A nanobody against the TNT 1-94 Pol polyprotein

The surface our binder covers is a largely helical face, with a loop at its edge, on a segment of the retrovirus-related Pol polyprotein from transposon TNT 1-94 of flowering plants. Every structure and outcome here comes from computation, and none from experiment.

The target sequence: MTTKFEIQKFDRTNSFTLWQVKMRAVLTQQGLQKALLGKEKMPDSLTAEQKEEIDDKALTAIQLCLSDEVLREVLDEKTAAGLWLKLESLYMTKSLTNKLYLKQGLFILRMAEGTSM

The starting nanobody, numbered sequentially along its chain: DVQLVESGGGLVQAGGSLRVSCAASGRLSWKYTLGWFRQAPGKEREFVAAILWFLDYAYYADSVKGRFTISRDSAKNTVYLQMNSLKPEDTAVYYCAAARRILYDGSPDEDEYDYWGQGTQVTVSS

The predicted pose of the binder on its target:
């Protein structure tokens, strides 16, 4: 059985990517992870009321794990998916990491071609 | 309405452990926050711990952090406070309380709680 764990609030001083992994784990433990994809992507077997409750719970859980400073920047988000995307927009360096990996891959390919025997 | 009934109090020696329980009557909404407060003789009632009903996420007063653990059992509609490494200073009447909303701070004011139990006495002898 999983022991109770403490999630450090995201406050811009800690890793957003690591915080995201832990936050997703909490949501998955509670069966709320589907809210991150948006209500329209939840199973059709759920009623509209059930989808809204899952969304409300996920939204609340994410907000609880943000510092007051970060929460104030995203208070206007009304859905878990919207909040999740907004946080990624503000704090994730998604393109830089991918661009560096692609450049590293291209460099490796050039070295392989130049040294190919 | 929700009624709260504490149990499990008693006399224990310093360094010992005790678990108190709070049984809730009626269905608890997912938005409820449940907490423990305590009142020592001649002192104001003070916050001990709280837990969100839908999410196993807990808050603790600094004086009990690392020694006390709050938990919940949704099947039994019950909240527990496991008290370890007890000190004479922990002697108090322990009250269970419930709020009908999510309490976001780590040291909620007792005025934010809607329902209260009658308390259970915990006495820690030196």
């Amino acid at each position: 059985m999983t022991t109770k764990f403490e999630i450090q609030k995201f406050d811009r001083t800690n890793s957003f990517t690591l915080w995201q992994v832990k936050m997703r784990a909490v949501l998955t433990q509670q069966g709320l992870q589907k809210a991150l994809l948006g209500k329209e992507k939840m199973p059709d077997s759920l009623t509209a009321e059930q989808k809204e409750e899952i969304d409300d719970k996920a939204l609340t859980a994410i907000q609880l794990c943000l510092s007051d400073e970060v929460l104030r920047e995203v208070l206007d988000e009304k859905t878990a998916a919207g909040l999740w995307l907004k946080l990624e927009s503000l704090y994730m360096t998604k393109s830089l990491t991918n661009k560096l990996y692609l450049k590293q891959g291209l460099f490796i390919l050039r070295m392989a071609e130049g040294t190919s025997m | 309405d929700v009624q709260l009934v504490e149990s499990g109090g008693g006399l224990v020696q310093a360094g010992g452990s005790l678990r108190v329980s709070c049984a809730a009557s009626g269905r608890l909404s997912w938005k409820y926050t449940l907490g423990w407060f305590r009142q020592a003789p001649g002192k104001e009632r003070e916050f001990v711990a709280a837990i969100l009903w839908f999410l196993d996420y807990a808050y603790y007063a600094d004086s009990v952090k690392g020694r006390f653990t709050i938990s919940r059992d949704s099947a039994k509609n019950t909240v527990y406070l496991q008290m370890n490494s007890l000190k004479p200073e922990d002697t108090a009447v322990y009250y269970c309380a419930a709020a009908r909303r999510i309490l976001y701070d780590g040291s909620p004011d007792e005025d934010e709680y809607d329902y209260w139990g009658q308390g259970t006495q915990v006495t820690v002898s030196s």

At the outset, the binder's CDR1 lies against the target's charged E53, D56 and K57. CDR2 spans the target's K57, T60, A61, L64 and Q30 and reaches K4, while CDR3 meets T60 and L64. Each round makes substitutions in the parent, our best design so far, and is compared with it.

1. We begin with F to E at position 54, in CDR2, where the ring rests against the target's K57 and T60. With this variant, binding is expected to decrease relative to the parent. No reliable pose emerges. A nearby lysine might seem to invite a glutamate, but the ring's nonpolar surface probably matters more.

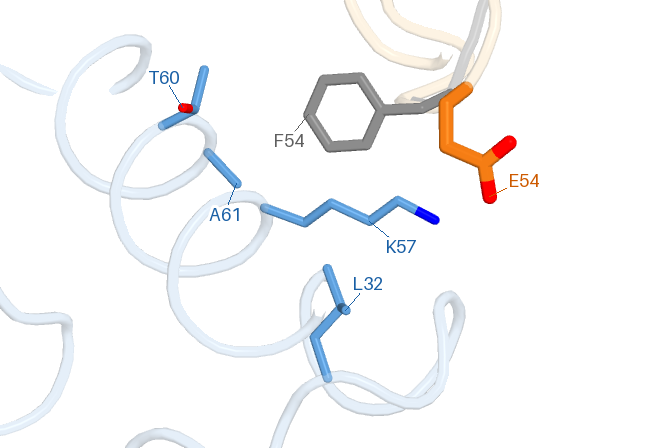
F to E at position 54, overlaid on the parent's pose near L32, K57, T60 and A61, with the old side chain gray, the new orange and target residues blue. Each close-up shows one of several predicted models, with close polar atoms joined by dashes; the discussion ignores those that don't recur across predictions.

2. Next come I to Y at position 51, F to W at position 54 and L to Y at position 55. In CDR2, I51 has no lasting target contact, F54 meets the target's K57 and T60, and L55 its Q30 and A61. The trio appears, in prediction, to impair binding. The complex is uncertain. Three larger rings may crowd the loop, though we cannot single one out.

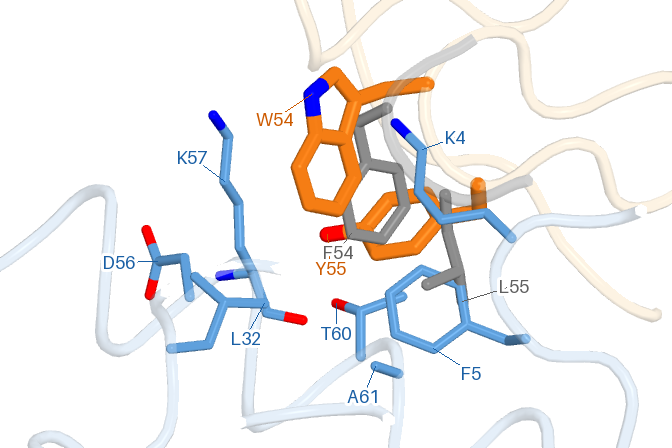
L to Y at position 55 and F to W at position 54, with target K4, F5, L32, D56, K57, T60 and A61.

3. Now take W to L at position 30, Y to E at position 57 and Y to S at position 104. W30 in CDR1 covers the target's E53, D56 and K57; Y57 in CDR2 grazes its K9 and L64; Y104 in CDR3 leans on its T60 and L64. Think of this set as a predicted downgrade. The binder has no dependable placement, perhaps because every CDR loses a ring at once.

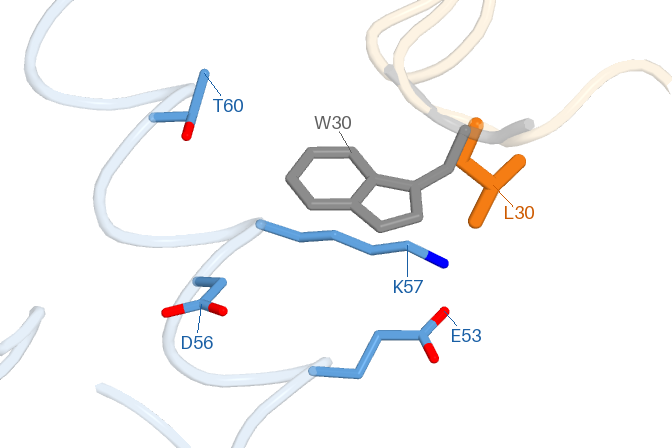
W to L at position 30, overlaid on the parent's pose near target E53, D56, K57 and T60.

4. We try F to N at position 54, replacing the ring that touches the target's K57 and T60. The substitution is predicted to compromise affinity. The pose is unresolved. Neutral asparagine fares poorly as glutamate did, suggesting that charge alone was not the trouble.

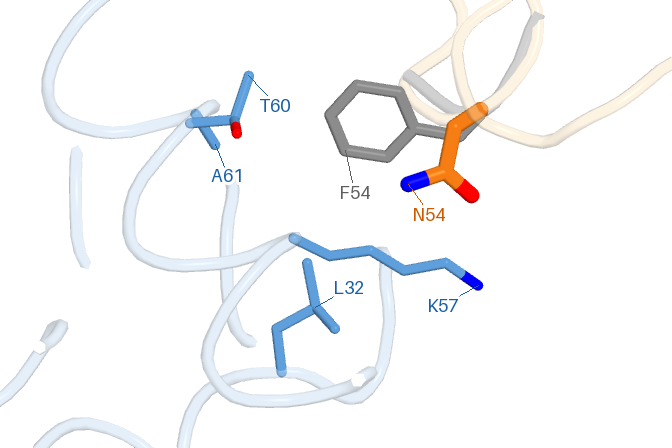
F to N at position 54, overlaid on the parent's pose near target L32, K57, T60 and A61.

5. The change is Y to S at position 104, alone, where tyrosine meets the target's T60 and L64. The computed effect on the binder's hold: looser. No trustworthy complex results, and serine is probably too short to cover L64. This substitution could by itself account for round 3, without clearing the other two.

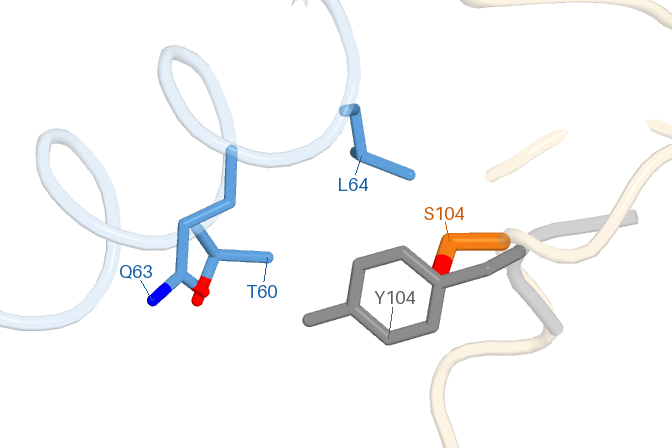
Y to S at position 104, overlaid on the parent's pose near target T60, Q63 and L64.

6. Consider D to I at position 56, in CDR2, where the binder's aspartate forms a salt bridge with the target's K4. Binding is expected to stay about level, so we keep the parent. Isoleucine lies against K4, and the binder's Y57 gains a hydrogen bond to the target's L64 backbone. The bridge seems dispensable, or these contacts compensate for it.

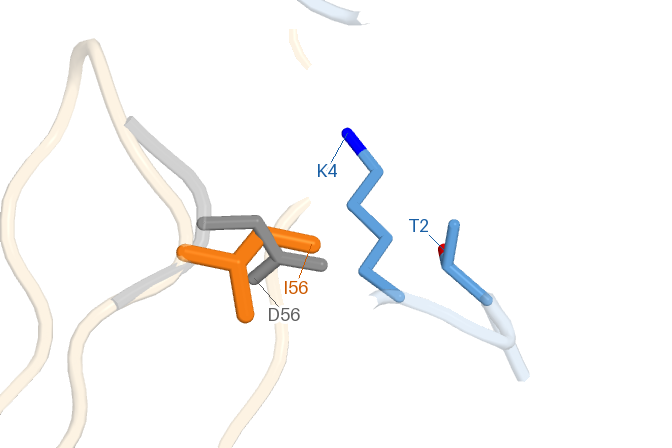
D to I at position 56, with target T2 and K4.

7. We turn to Y in place of W at position 30, over the target's E53, D56 and K57. This appears to have little effect on modelled binding, and the parent stands. Tyrosine keeps all three contacts and hydrogen-bonds to the target's D56. Either ring can apparently cover the carbon portions of these charged side chains.

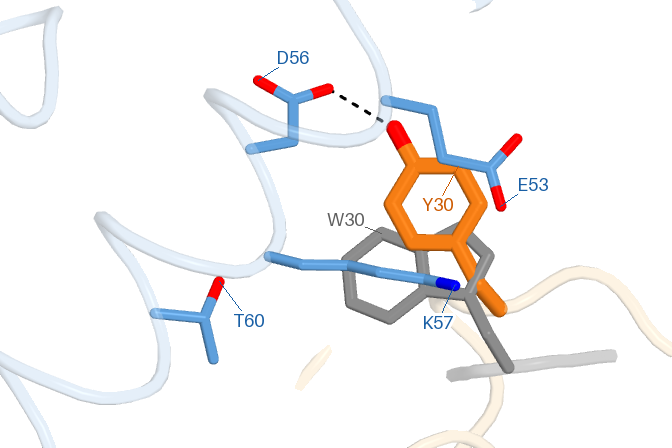
W to Y at position 30, with target E53, D56, K57 and T60.

8. Next is Y to F at position 57, where tyrosine only brushes the target's K9 and L64. Think of it as a predicted upgrade, and our new parent. Phenylalanine settles against the target's L64 and C65. Burying a hydroxyl without a partner is costly, so removing it plausibly lets the ring nestle into this nonpolar patch.

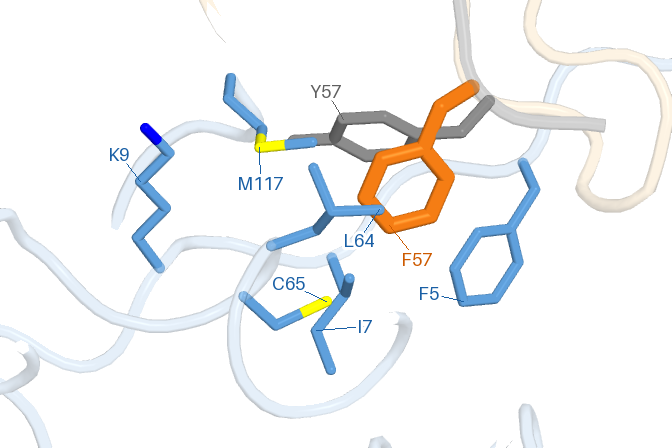
Y to F at position 57, with target F5, I7, K9, L64, C65 and M117.

9. Now comes W to L at position 30 on its own, replacing the indole against the target's E53, D56 and K57. The substitution severely compromises predicted affinity. No credible pose remains. Since tyrosine was tolerated, this site seems to need a broad, flat ring, beyond mere hydrophobicity.

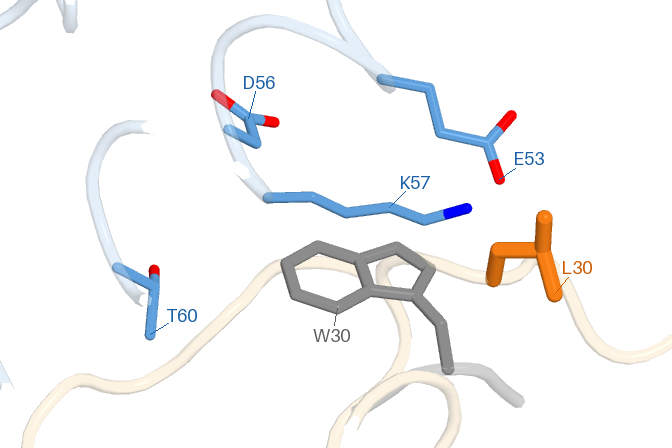
W to L at position 30, with target E53, D56, K57 and T60.

10. The change is Y to M at position 104, where the current parent's tyrosine contacts the target's L64. The predicted hold: neither appreciably tighter nor looser, so the parent stays. Methionine touches the target's Q63 and L64, while the binder's F57 loses the target's C65. Set beside serine, this suggests that reach matters more here than aromaticity.

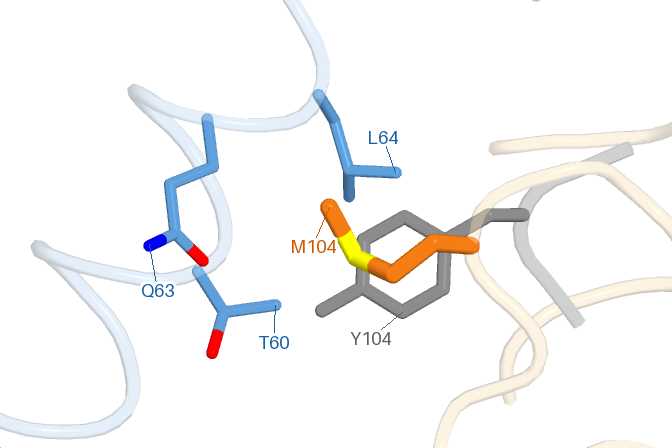
Y to M at position 104, with target T60, Q63 and L64.

11. In CDR3 we combine R to P at position 100, I to V at position 102 and Y to R at position 104. R100 has no persistent target contact, I102 touches the target's T60, and Y104 its L64. Binding is expected to increase, and we carry all three forward. The pose shifts, and the binder's L52 leaves the target's L64. P100 stays off the interface, while V102 meets both T60 and L64. R104 forms a salt bridge with the target's D68 and hydrogen-bonds to its Q63 and L66 backbone, despite approaching the like-charged K9. That network is an attractive explanation, but no substitution here is tested alone.

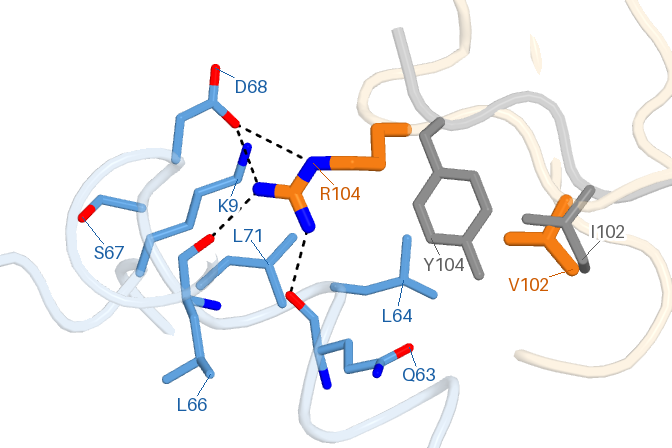
Y to R at position 104 and I to V at position 102, with target K9, Q63, L64, L66, S67, D68 and L71.

12. Back in CDR2, we make L to I at position 55, which contacts the target's Q30 and A61. The substitution appears to improve computed binding and joins the parent. Isoleucine retains only Q30, so the contacts do not explain the gain.

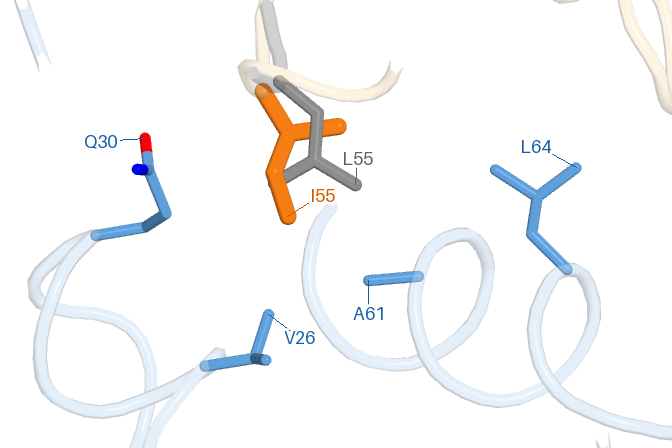
L to I at position 55, with target V26, Q30, A61 and L64.

13. Take A to T at position 58, a CDR2 residue without regular target contact. Think of it as roughly neutral for predicted binding; we retain alanine. Threonine finds no steady partner either, which probably explains the indifference.

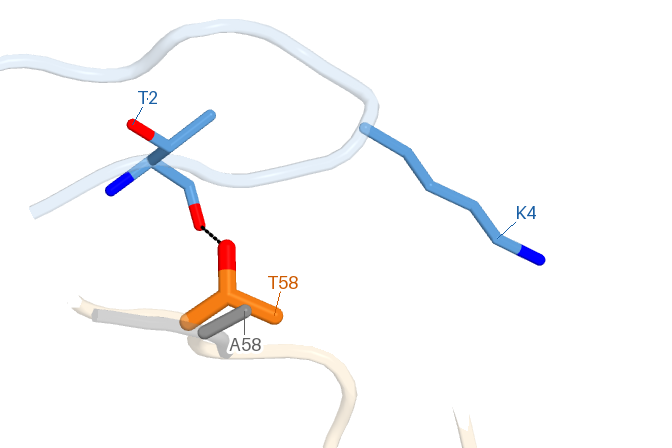
A to T at position 58, with target T2 and K4.

14. We group W to S at position 30, F to H at position 57 and A to P at position 58. By now W30 covers the target's E53, D56, K57 and T60, F57 meets its V26, L64 and C65, and A58 has no stable contact. The combination is predicted to compromise affinity badly. The binder's placement becomes unreliable. Round 9 makes the lost tryptophan a suspect, but a more polar ring or a loop-constraining proline could contribute.

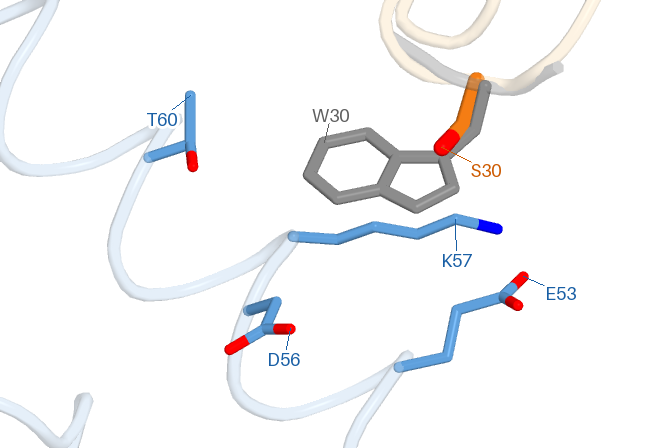
W to S at position 30, overlaid on the parent's pose near target E53, D56, K57 and T60.

15. The change is F to L at position 57, where the ring spans the target's V26, L64 and C65. The modelled hold: looser. Leucine keeps only L64, and seems too small to fill the patch.

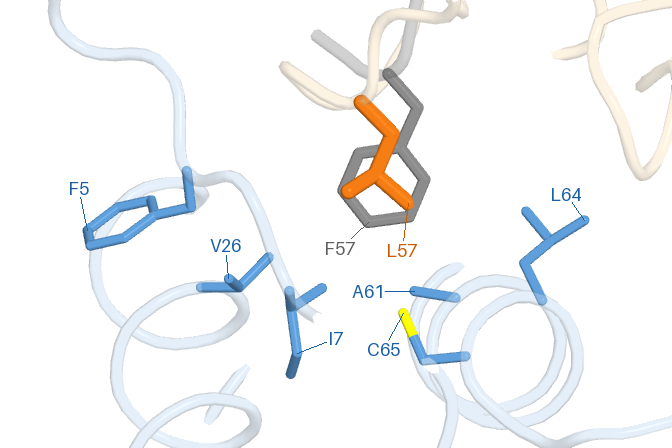
F to L at position 57, with target F5, I7, V26, A61, L64 and C65.

16. We try F to I at position 54, which now contacts the target's K57, T60 and A61. Binding is expected to fall steeply. Isoleucine keeps K57 and A61 but loses T60. The binder's L52 regains the target's L64, yet I55 loses Q30 and F57 loses V26. The phenyl ring may therefore help seat the whole loop.

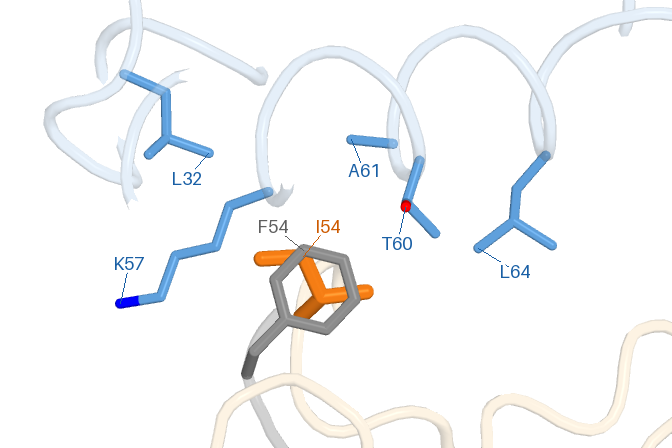
F to I at position 54, with target L32, K57, T60, A61 and L64.

17. Consider F to V at position 54, again replacing the ring against the target's K57, T60 and A61. This appears to impair predicted binding greatly. No convincing pose is found. Like isoleucine, valine is nonpolar but probably lacks the reach and flat shape needed.

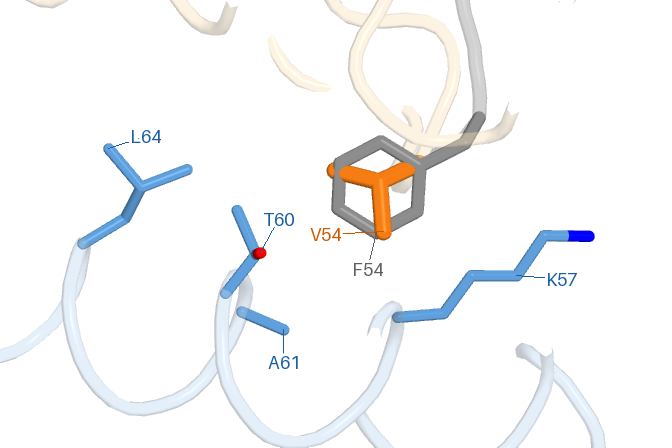
F to V at position 54, overlaid on the parent's pose near target K57, T60, A61 and L64.

The best design is the parent from round 12, with a confidently modelled interface and far better predicted binding than the start. It carries L to I at position 55, Y to F at 57, R to P at 100, I to V at 102 and Y to R at 104.

Its sequence: DVQLVESGGGLVQAGGSLRVSCAASGRLSWKYTLGWFRQAPGKEREFVAAILWFIDFAYYADSVKGRFTISRDSAKNTVYLQMNSLKPEDTAVYYCAAAPRVLRDGSPDEDEYDYWGQGTQVTVSS

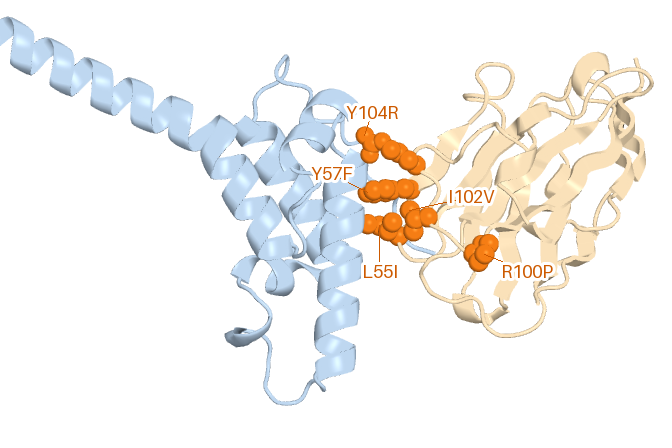
The final complex, with the target pale blue, the binder pale orange and side chains that differ from the start as orange spheres.

So what does this target want? The predictions favor three aromatic anchors on the binder: tryptophan or tyrosine at 30, over the target's E53, D56 and K57; phenylalanine at 54, against its K57, T60 and A61; and phenylalanine at 57, against its V26, L64 and C65. They prefer isoleucine to leucine at 55, beside the target's Q30.

In CDR3 they favor a long side chain at 104. The best design has arginine there, accompanied by P100 and V102, reaching the target's D68 and nearby backbone, while the binder's D105 pairs with the target's K9. Binder positions 56 and 58 each tolerate the substitution tried alone. The predictions argue against serine at 104, polar replacements at 54, and trading any aromatic anchor for a smaller aliphatic side chain.